# Fitting an antibody Fv to a DUF3253 domain

A protein surface that mixes charged side chains with prolines and aromatic rings poses a chemical problem. Covering its nonpolar parts is favorable, but each polar group buried alongside them loses water and needs a replacement partner. The target here was a DUF3253 domain-containing protein from Camelimonas, and the binder was an antibody Fv.

Target sequence: MQRRRGVGVHLGLEEAARALLRAAGEGELVDPAVIARAVGGEKPEGWGPLMQPLRLALVKLAHDGSVIIYRKGTPADPDTFRGLYKVGRGPNFDVWEI

Starting Fv: VH: EVKLLESGGGLVQPGGSQKLSCAASGFTFSNTRMSWVRQAPGKGLEWIGEILTDSGKTNYTPSLKDKFIISRDNAKNTLYLQMSKVRSEDTALYYCARIKGDTMDYWGQGTTLTVSS VL: DIVMTQAAFSNPVTLGTSASISCRSSKSVTHIGGVNFLYWYLQKPGQSPQLLIYQMPIRFSGVPDRFSSSGSGTDFTLRISRVEAEDVGVYYCAQLSKGKFTFGGGTKLEIK

Folding the sequences together gives this model.
Amino acid sequence: MQRRRGVGVHLGLEEAARALLRAAGEGELVDPAVIARAVGGEKPEGWGPLMQPLRLALVKLAHDGSVIIYRKGTPADPDTFRGLYKVGRGPNFDVWEI
Amino acid sequence: EVKLLESGGGLVQPGGSQKLSCAASGFTFSNTRMSWVRQAPGKGLEWIGEILTDSGKTNYTPSLKDKFIISRDNAKNTLYLQMSKVRSEDTALYYCARIKGDTMDYWGQGTTLTVSS
Amino acid sequence: DIVMTQAAFSNPVTLGTSASISCRSSKSVTHIGGVNFLYWYLQKPGQSPQLLIYQMPIRFSGVPDRFSSSGSGTDFTLRISRVEAEDVGVYYCAQLSKGKFTFGGGTKLEIK
Repeated sequence: MQRRRGVGVHLGLEEAARALLRAAGEGELVDPAVIARAVGGEKPEGWGPLMQPLRLALVKLAHDGSVIIYRKGTPADPDTFRGLYKVGRGPNFDVWEI
Repeated sequence: EVKLLESGGGLVQPGGSQKLSCAASGFTFSNTRMSWVRQAPGKGLEWIGEILTDSGKTNYTPSLKDKFIISRDNAKNTLYLQMSKVRSEDTALYYCARIKGDTMDYWGQGTTLTVSS
Repeated sequence: DIVMTQAAFSNPVTLGTSASISCRSSKSVTHIGGVNFLYWYLQKPGQSPQLLIYQMPIRFSGVPDRFSSSGSGTDFTLRISRVEAEDVGVYYCAQLSKGKFTFGGGTKLEIK
């Protein structure tokens, strides 16, 4: 199993999601696996276990309007969606800073 | 079924304070954003602001930012709107609405605040 | 701030015919993933507003398919085919940008 480490600092899943959505730009959708790899590394053993905690973090962000969860190109209900999804910036992206 | 019921309106003197309540049921209140909207007599809808699931984070229409305080009590499934230094222009029907994702999908019946002149 | 503009009145319509209600924004409405963050509400006489269209053009649950919306950028239209007596009321467009909702002034639909 491979872990991603900085010098005593670990980039959180919520912070990584925001950073990658910011880098992708307004109107762009990001595969959650890309976010998971940014934290857990390129090997599936590193990022795979992060997919469920990431989903929970993204649902929290969707509830505050910071992101939108998309299924098949259409916004999905964060409380009930199932299956593969992507995430995009929501209307409150950066509103809830600190 | 989603239900929202506002209360706490009535007659208030200019310069006074008032606190409105919105009782919620039929959904998990604690994980749902909530908002307030008002409608002056014969006028259109004006969005006041919103509160996140965490009781400390709010967002307001800029021109109303210093007049209103939105708060919530998740244990009581209740949303609040505190008003201070009310003026005749604050006379309105006040609605609460829940925000699911990015949408105000269900609204209460409203409670009327009347500021005497 | 984004200003949403609607005419205060539509032309009175005959029951069973179509009506159109226009909404214009002072800046482009937020558009993400093929979806406009533009909304339509109906306020029937003496009632609170009810959601018709969200993330234009998506109809809210339970809204008849005779309600539809189209447009992009700054110009949007709500279309009501086969107008019924229960459609009487004031129609508001709204947009969401930077965490803030902004409503149009409302358009009253009247039946001849």

All structures and binding outcomes came from prediction, not measurement. Numbering runs sequentially along each chain, and binder residues are marked VH or VL. Each variant was built on, and compared with, the best design so far, called the reference.

## 1. VH Leu52Asn and VL Ile32Asn

These mutations put amides in place of hydrocarbon in CDR-H2 and CDR-L1. The starting Fv had no reliable docked position, so the old contacts were unknown. Carrying both, the predicted complex appeared more stable, and this variant became the reference.

VH Asn52 lay against target Trp96. VL Asn32 rested on target Gly27 and hydrogen-bonded to its backbone, while its own backbone bonded to target Tyr70. Amides can suit a partly exposed interface, but this pair could not show which mutation mattered.

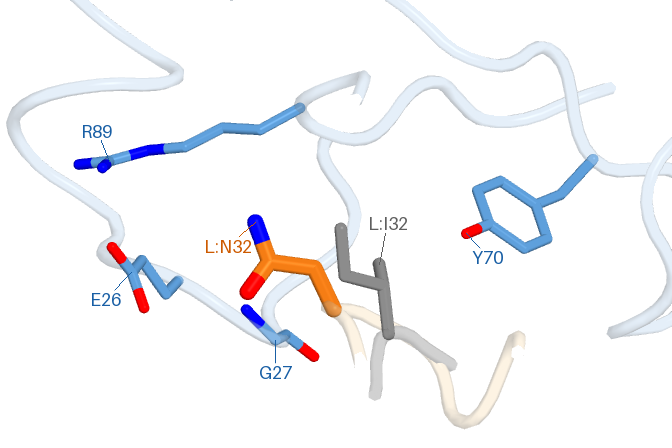
VL Ile32Asn near target Glu26, Gly27, Tyr70 and Arg89, with the old side chain gray, the new one orange and target residues blue. Dashes in these pictures mark polar contacts in a single prediction; the description keeps to bonds found in a majority of the models.

## 2. VL His31Tyr and VL Lys98Trp

VL His31 had no persistent target contact, while VL Lys98 shared a main-chain hydrogen bond with target Pro91. Together, the mutations made for a far worse predicted binder.

The variant could not be docked reliably. Larger rings may have crowded the light-chain loops, though either could have been responsible.

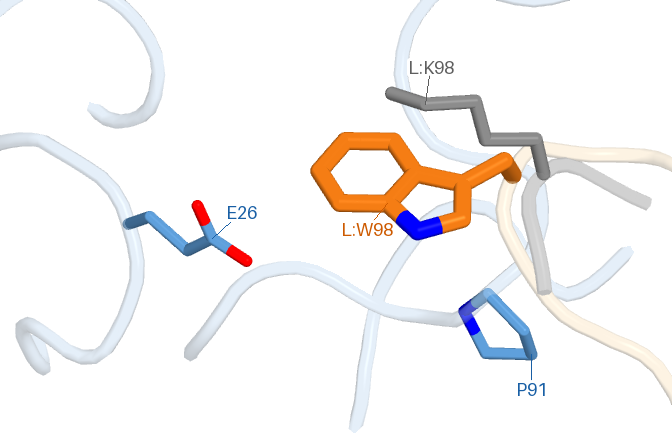
VL Lys98Trp near target Glu26 and Pro91.

## 3. VH Glu50Ser

VH Glu50, in CDR-H2, hydrogen-bonded to target Asn92 and lay against Trp96. With serine introduced, the predicted affinity fell sharply.

No dependable binding geometry remained. Serine was probably too short either to reach the amide or to support the indole ring.

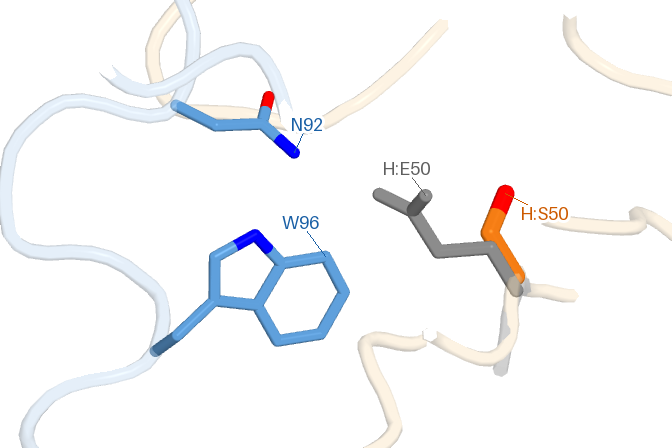
VH Glu50Ser laid onto the earlier design's pose, near target Asn92 and Trp96.

## 4. VH Arg33Gln

VH Arg33, in CDR-H1, hydrogen-bonded to the backbone of target His63 and leaned on Asp64. Next to the reference, the glutamine variant was predicted to bind worse.

Its placement was uncertain, leaving no contacts to explain the loss. Glutamine differs in length, charge and shape, so no one property could be blamed.

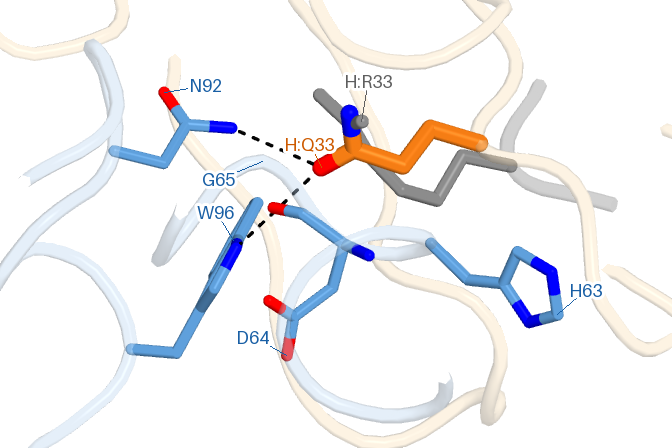
VH Arg33Gln near target His63, Asp64 and Trp96.

## 5. VH Asp102Asn

VH Asp102, in CDR-H3, only grazed target Pro91. The computed binding call for asparagine was a large improvement, making this variant the reference.

VH Asn102 settled against Pro91. A neutral amide is cheaper to strip of water than a carboxylate, which probably helped beside a nonpolar ring.

Elsewhere, VH Asn52 gained a hydrogen bond to target Asp64. Target Glu97 formed a main-chain hydrogen bond with VH Thr58 and a salt bridge with VH Lys65, while VH Lys57 lost its bond to the target's Trp96 backbone.

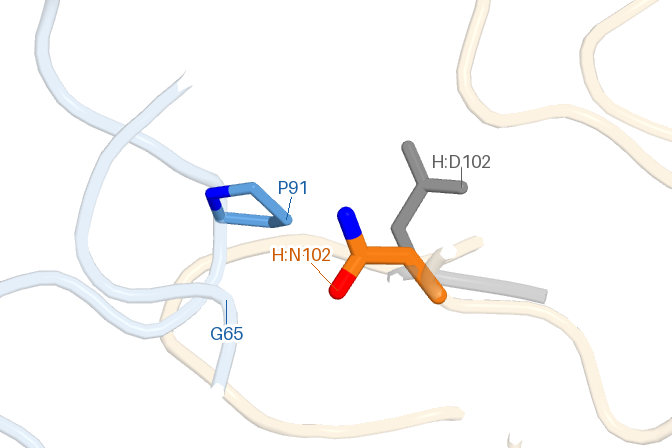
VH Asp102Asn near target Gly65 and Pro91.

## 6. VL Gly33Arg

VL Gly33, in CDR-L1, brushed target Tyr70 and Gly73. The arginine variant and the reference were predicted to bind about the same, so glycine stayed.

Arginine hydrogen-bonded to the backbone of target Gly27 and contacted Leu29 and Tyr70, but VL Asn32 lost its backbone bond to Tyr70. The gains and the loss may have cancelled.

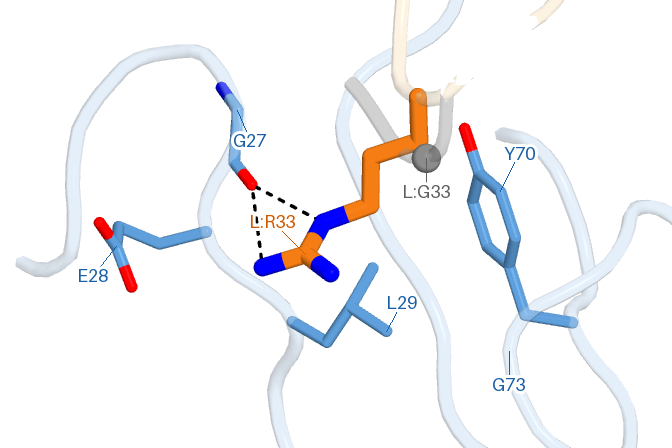
VL Gly33Arg near target Gly27, Leu29 and Tyr70.

## 7. VH Ile51Trp and VH Asn102Val

VH Ile51 skimmed target Trp96, and VH Asn102 sat against Pro91. Carrying both mutations, the modelled complex appeared far less stable than the reference.

The new tryptophan found no lasting contact, and valine only grazed target Gly65, Pro91 and Asn92. VH Glu50 lost its hydrogen bond to Asn92, and VH Lys57 approached the like charge of target Arg18. Tryptophan may have distorted CDR-H2, or branched valine may have fitted poorly.

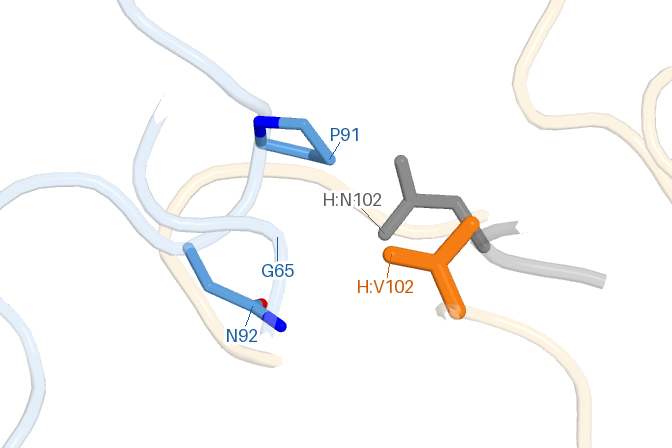
VH Asn102Val near target Gly65, Pro91 and Asn92.

## 8. VH Gly56Pro

VH Gly56, in CDR-H2, lightly touched target Glu97 and Ile98. Proline made for an essentially unchanged predicted binder and was not kept.

It had no persistent target contact, and the bond from VH Asn52 to target Asp64 disappeared. Apparently neither that bond nor glycine's flexibility was essential.

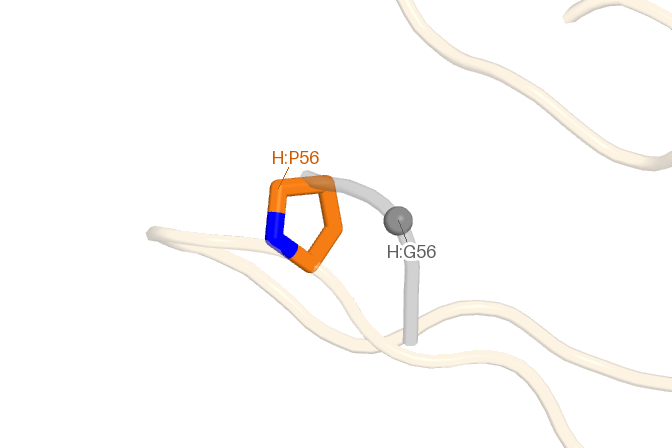
VH Gly56Pro, with no target residue close enough to draw.

## 9. VL Asn32Ile

VL Asn32 rested on target Gly27, its backbone bonded to Tyr70. With the original isoleucine restored, the predicted affinity held steady, and asparagine stayed.

Isoleucine kept the backbone bond and lay against target Glu26, Gly27, Leu29 and Tyr70. The amide was therefore dispensable here, hinting that VH Leu52Asn mattered more in the first variant, although the background had since changed.

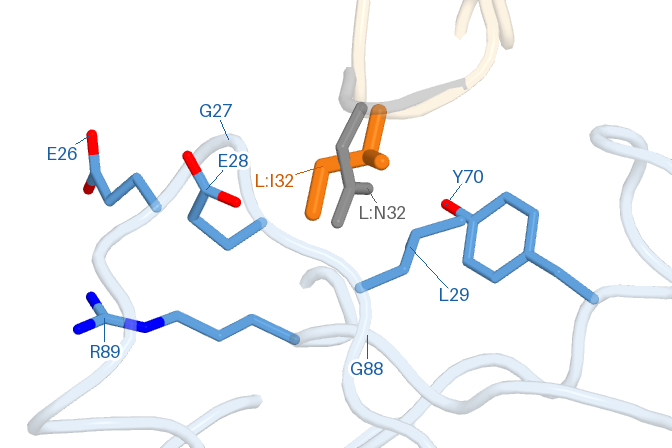
VL Asn32Ile near target Glu26, Gly27, Leu29 and Tyr70.

## 10. VL Gly33Glu

VL Gly33 still sat at the fringe of target Tyr70 and Gly73. Next to the reference, the glutamate variant was predicted to bind about equally well and was set aside.

Glutamate contacted target Leu29, Tyr70 and Gly73. Since either charge was tolerated, this position probably remained largely exposed to water.

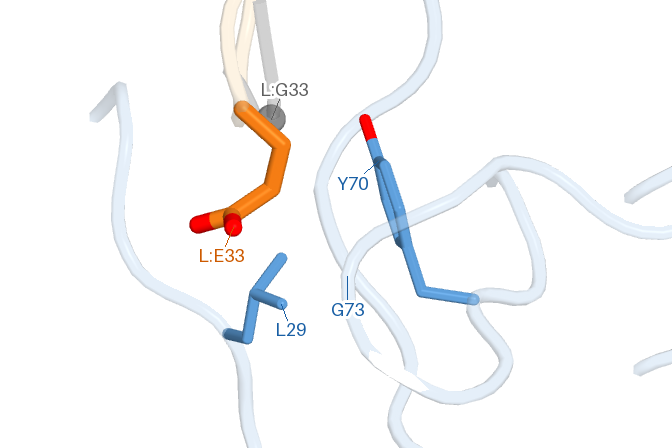
VL Gly33Glu near target Leu29, Tyr70 and Gly73.

## 11. VH Gly56Leu

VH Gly56 made only glancing contact with target Glu97 and Ile98. For leucine, the computed binding call was about unchanged, and glycine remained.

Leucine merely brushed the same residues. As with proline, the added hydrocarbon apparently found little to bury.

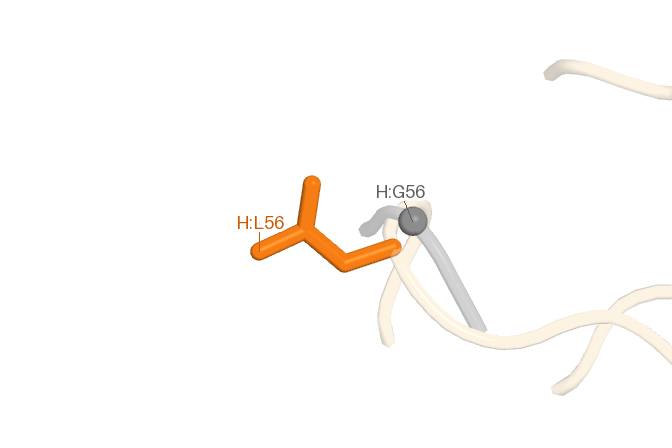
VH Gly56Leu, with no target residue close enough to draw.

## 12. VH Asn59Ile

VH Asn59 lay against target Trp96. The isoleucine variant and the reference were predicted to bind similarly, so the reference stood.

Isoleucine covered target Val95 as well as Trp96. VH Asn31 met target His63 and VH Lys100 formed a salt bridge with Asp79, while VH Asn52 lost its bond to Asp64. The contacts did not explain why this brought no net gain.

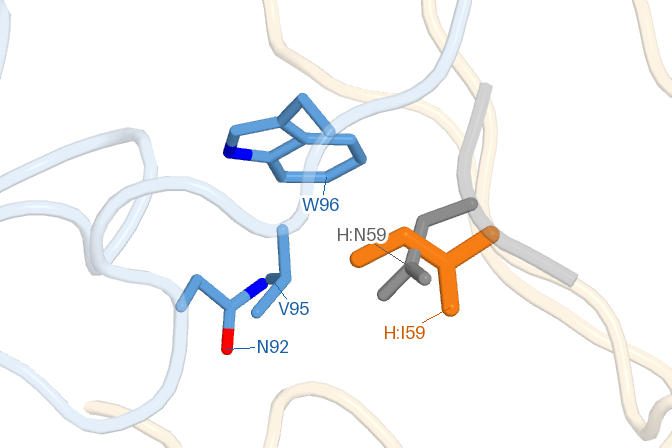
VH Asn59Ile near target Asn92, Val95 and Trp96.

## 13. VH Ile51Val and VH Asn102Ser

These mutations shortened VH Ile51, at the edge of target Trp96, and VH Asn102, against Pro91. Carrying both, the predicted complex appeared less stable than the reference.

Each new residue kept its predecessor's contact. VH Lys100 paired with target Asp77 and VL Gln55 met Pro75, but VH Arg33 left Trp96, and the bonds from VH Asn52 to Asp64 and VH Thr58 to Glu97 were lost. The heavy chain may have shifted unfavorably, through either mutation.

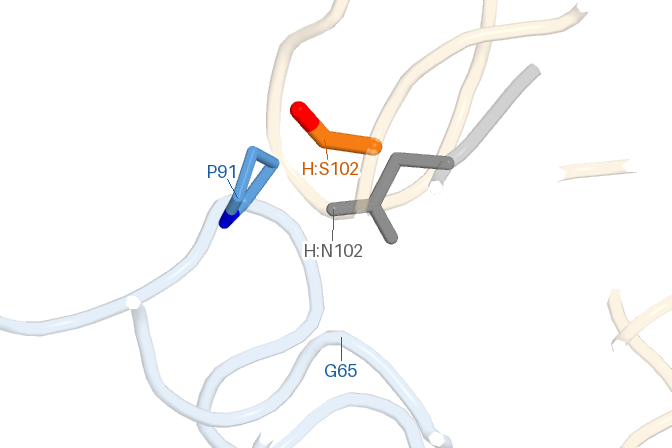
VH Asn102Ser near target Gly65 and Pro91.

## 14. VH Gly101Met

VH Gly101, in CDR-H3, had no persistent target contact. Methionine made for a better predicted binder, which became the reference.

Its flexible, nonpolar side chain lay along target Pro75, Ala76 and Asp77, probably covering surface that glycine had left open. VH Lys100 gained a salt bridge with target Asp79, and VH Asn31 met His63. The bond from VH Asn52 to Asp64 was lost, as were the links from VH Thr58 and Lys65 to Glu97, so these were evidently expendable.

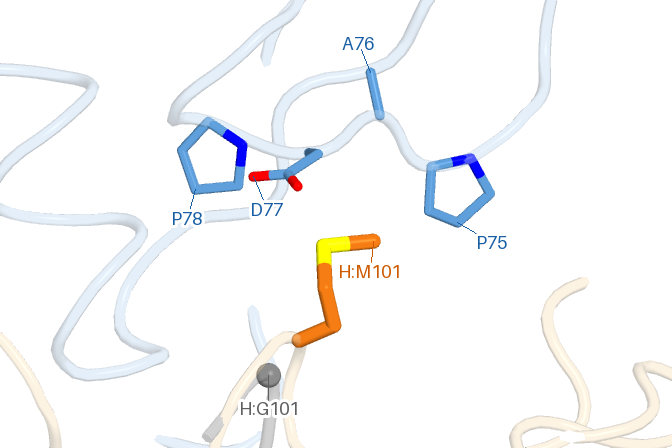
VH Gly101Met near target Pro75, Ala76, Asp77 and Pro78.

## 15. VL Ser97Asp

VL Ser97, in CDR-L3, made no lasting contact with the target. With aspartate introduced, the predicted affinity held steady, and serine was retained.

Aspartate also stayed clear of the target, probably keeping its charge solvated. VL Asn32 gained hydrogen bonds with target Tyr70 and the Arg89 backbone, without evident benefit.

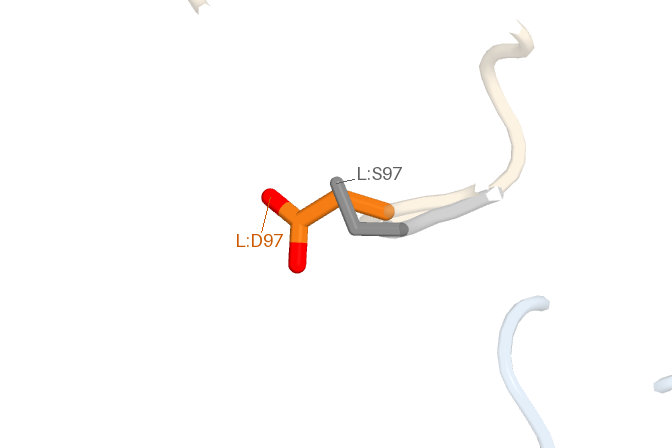
VL Ser97Asp, with no target residue close enough to draw.

## 16. VH Arg33Ile

In this reference, VH Arg33 lay against target Asp64 and Trp96. The isoleucine variant was predicted to bind about equally well and was not adopted.

Isoleucine preserved both contacts, while VH Thr53 met target His63 and VH Lys57 met Glu97. Packing may thus matter more here than positive charge. Glutamine perhaps offered less suitable nonpolar surface, though it was tried in an earlier background.

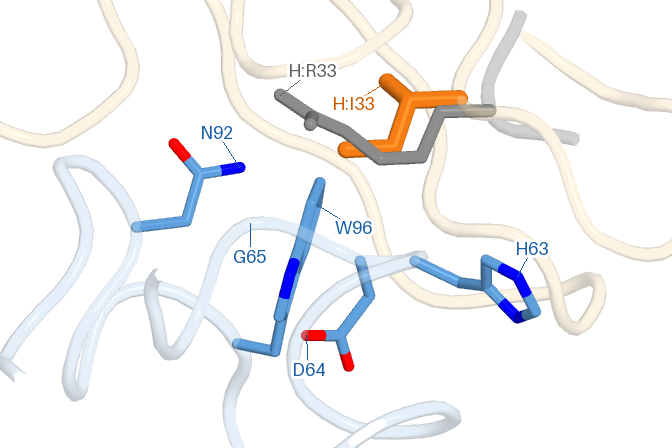
VH Arg33Ile near target His63, Asp64 and Trp96.

## 17. VL Gly33Arg

This mutation was repeated in the newer reference, where VL Gly33 grazed target Tyr70. The computed binding call was about unchanged, so glycine stayed.

Arginine again bonded to the backbone of target Gly27 and touched Leu29, but VL Val35 lost contact with Tyr70. Once more, a gain here seemed offset by a loss nearby.

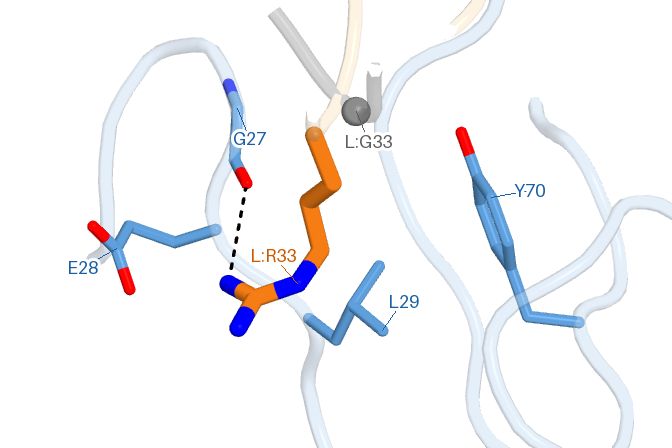
VL Gly33Arg near target Gly27, Leu29 and Tyr70.

## 18. VH Lys100His and VH Thr103Ala

In CDR-H3, VH Lys100 formed a salt bridge with target Asp79, while VH Thr103 had no persistent target contact. The double variant and the reference were predicted to bind about the same, and the reference stood.

Histidine hydrogen-bonded to target Asp77, alanine stayed out of contact, and VH Arg33 bonded to the His63 backbone. These hydrogen bonds may have compensated for the salt bridge.

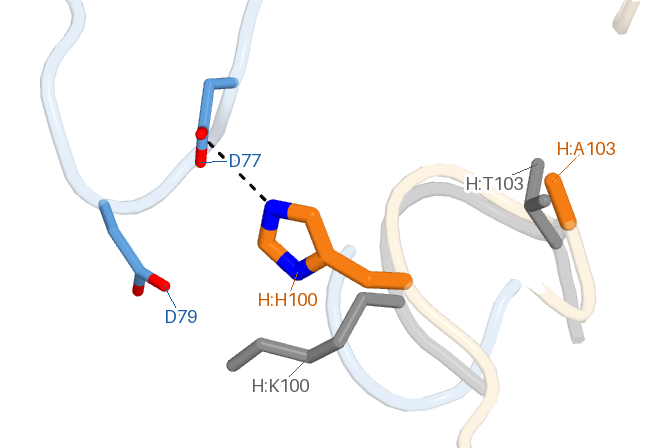
VH Lys100His and VH Thr103Ala, with target Asp77 and Asp79.

## What the predictions favor at this site

The best design was variant 14, carrying VH Leu52Asn, Gly101Met and Asp102Asn with VL Ile32Asn. It was predicted to bind far better than the start, with a confidently modelled interface.

Final Fv: VH: EVKLLESGGGLVQPGGSQKLSCAASGFTFSNTRMSWVRQAPGKGLEWIGEINTDSGKTNYTPSLKDKFIISRDNAKNTLYLQMSKVRSEDTALYYCARIKMNTMDYWGQGTTLTVSS VL: DIVMTQAAFSNPVTLGTSASISCRSSKSVTHNGGVNFLYWYLQKPGQSPQLLIYQMPIRFSGVPDRFSSSGSGTDFTLRISRVEAEDVGVYYCAQLSKGKFTFGGGTKLEIK

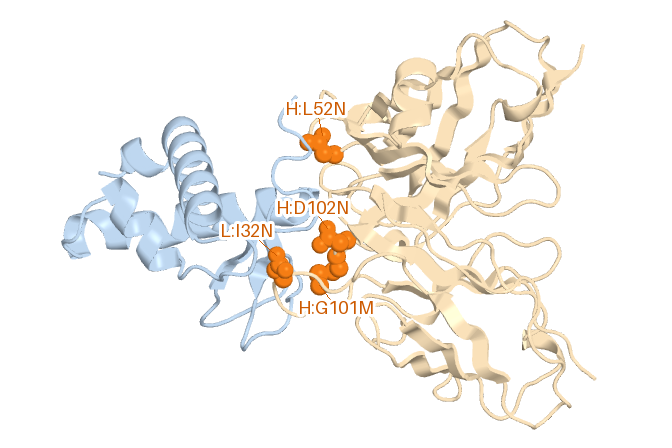
The final complex, with the target pale blue, the binder pale orange and side chains that differ from the start as orange spheres.

The predictions favored surrounding target Trp96 with VH Arg33, Glu50, Asn52, Lys57 and Asn59. VH Glu50 appeared to need its reach to target Asn92, whereas VH positions 33 and 59 also accepted isoleucine.

In CDR-H3, they favored neutral asparagine at VH 102 against target Pro91, and flexible, nonpolar methionine at VH 101 along Pro75 to Asp77. Lysine or histidine at VH 100 offered a partner to the target's nearby aspartates.

The light chain completed the enclosure of target Pro91 through VL Phe37, Leu96 and a main-chain bond from Gly99, while VL His31 bonded to the target's Arg89 backbone. These residues were not tested individually. The substitutions tried at VL 32, 33 and 97 and VH 56 made little difference.

The predictions argued against serine at VH 50, glutamine at VH 33 and aspartate at VH 102. They also disfavored changing VH 51 and 102 together, or placing larger aromatics at both VL 31 and 98. Extra contacts at the rim were not enough to improve predicted binding.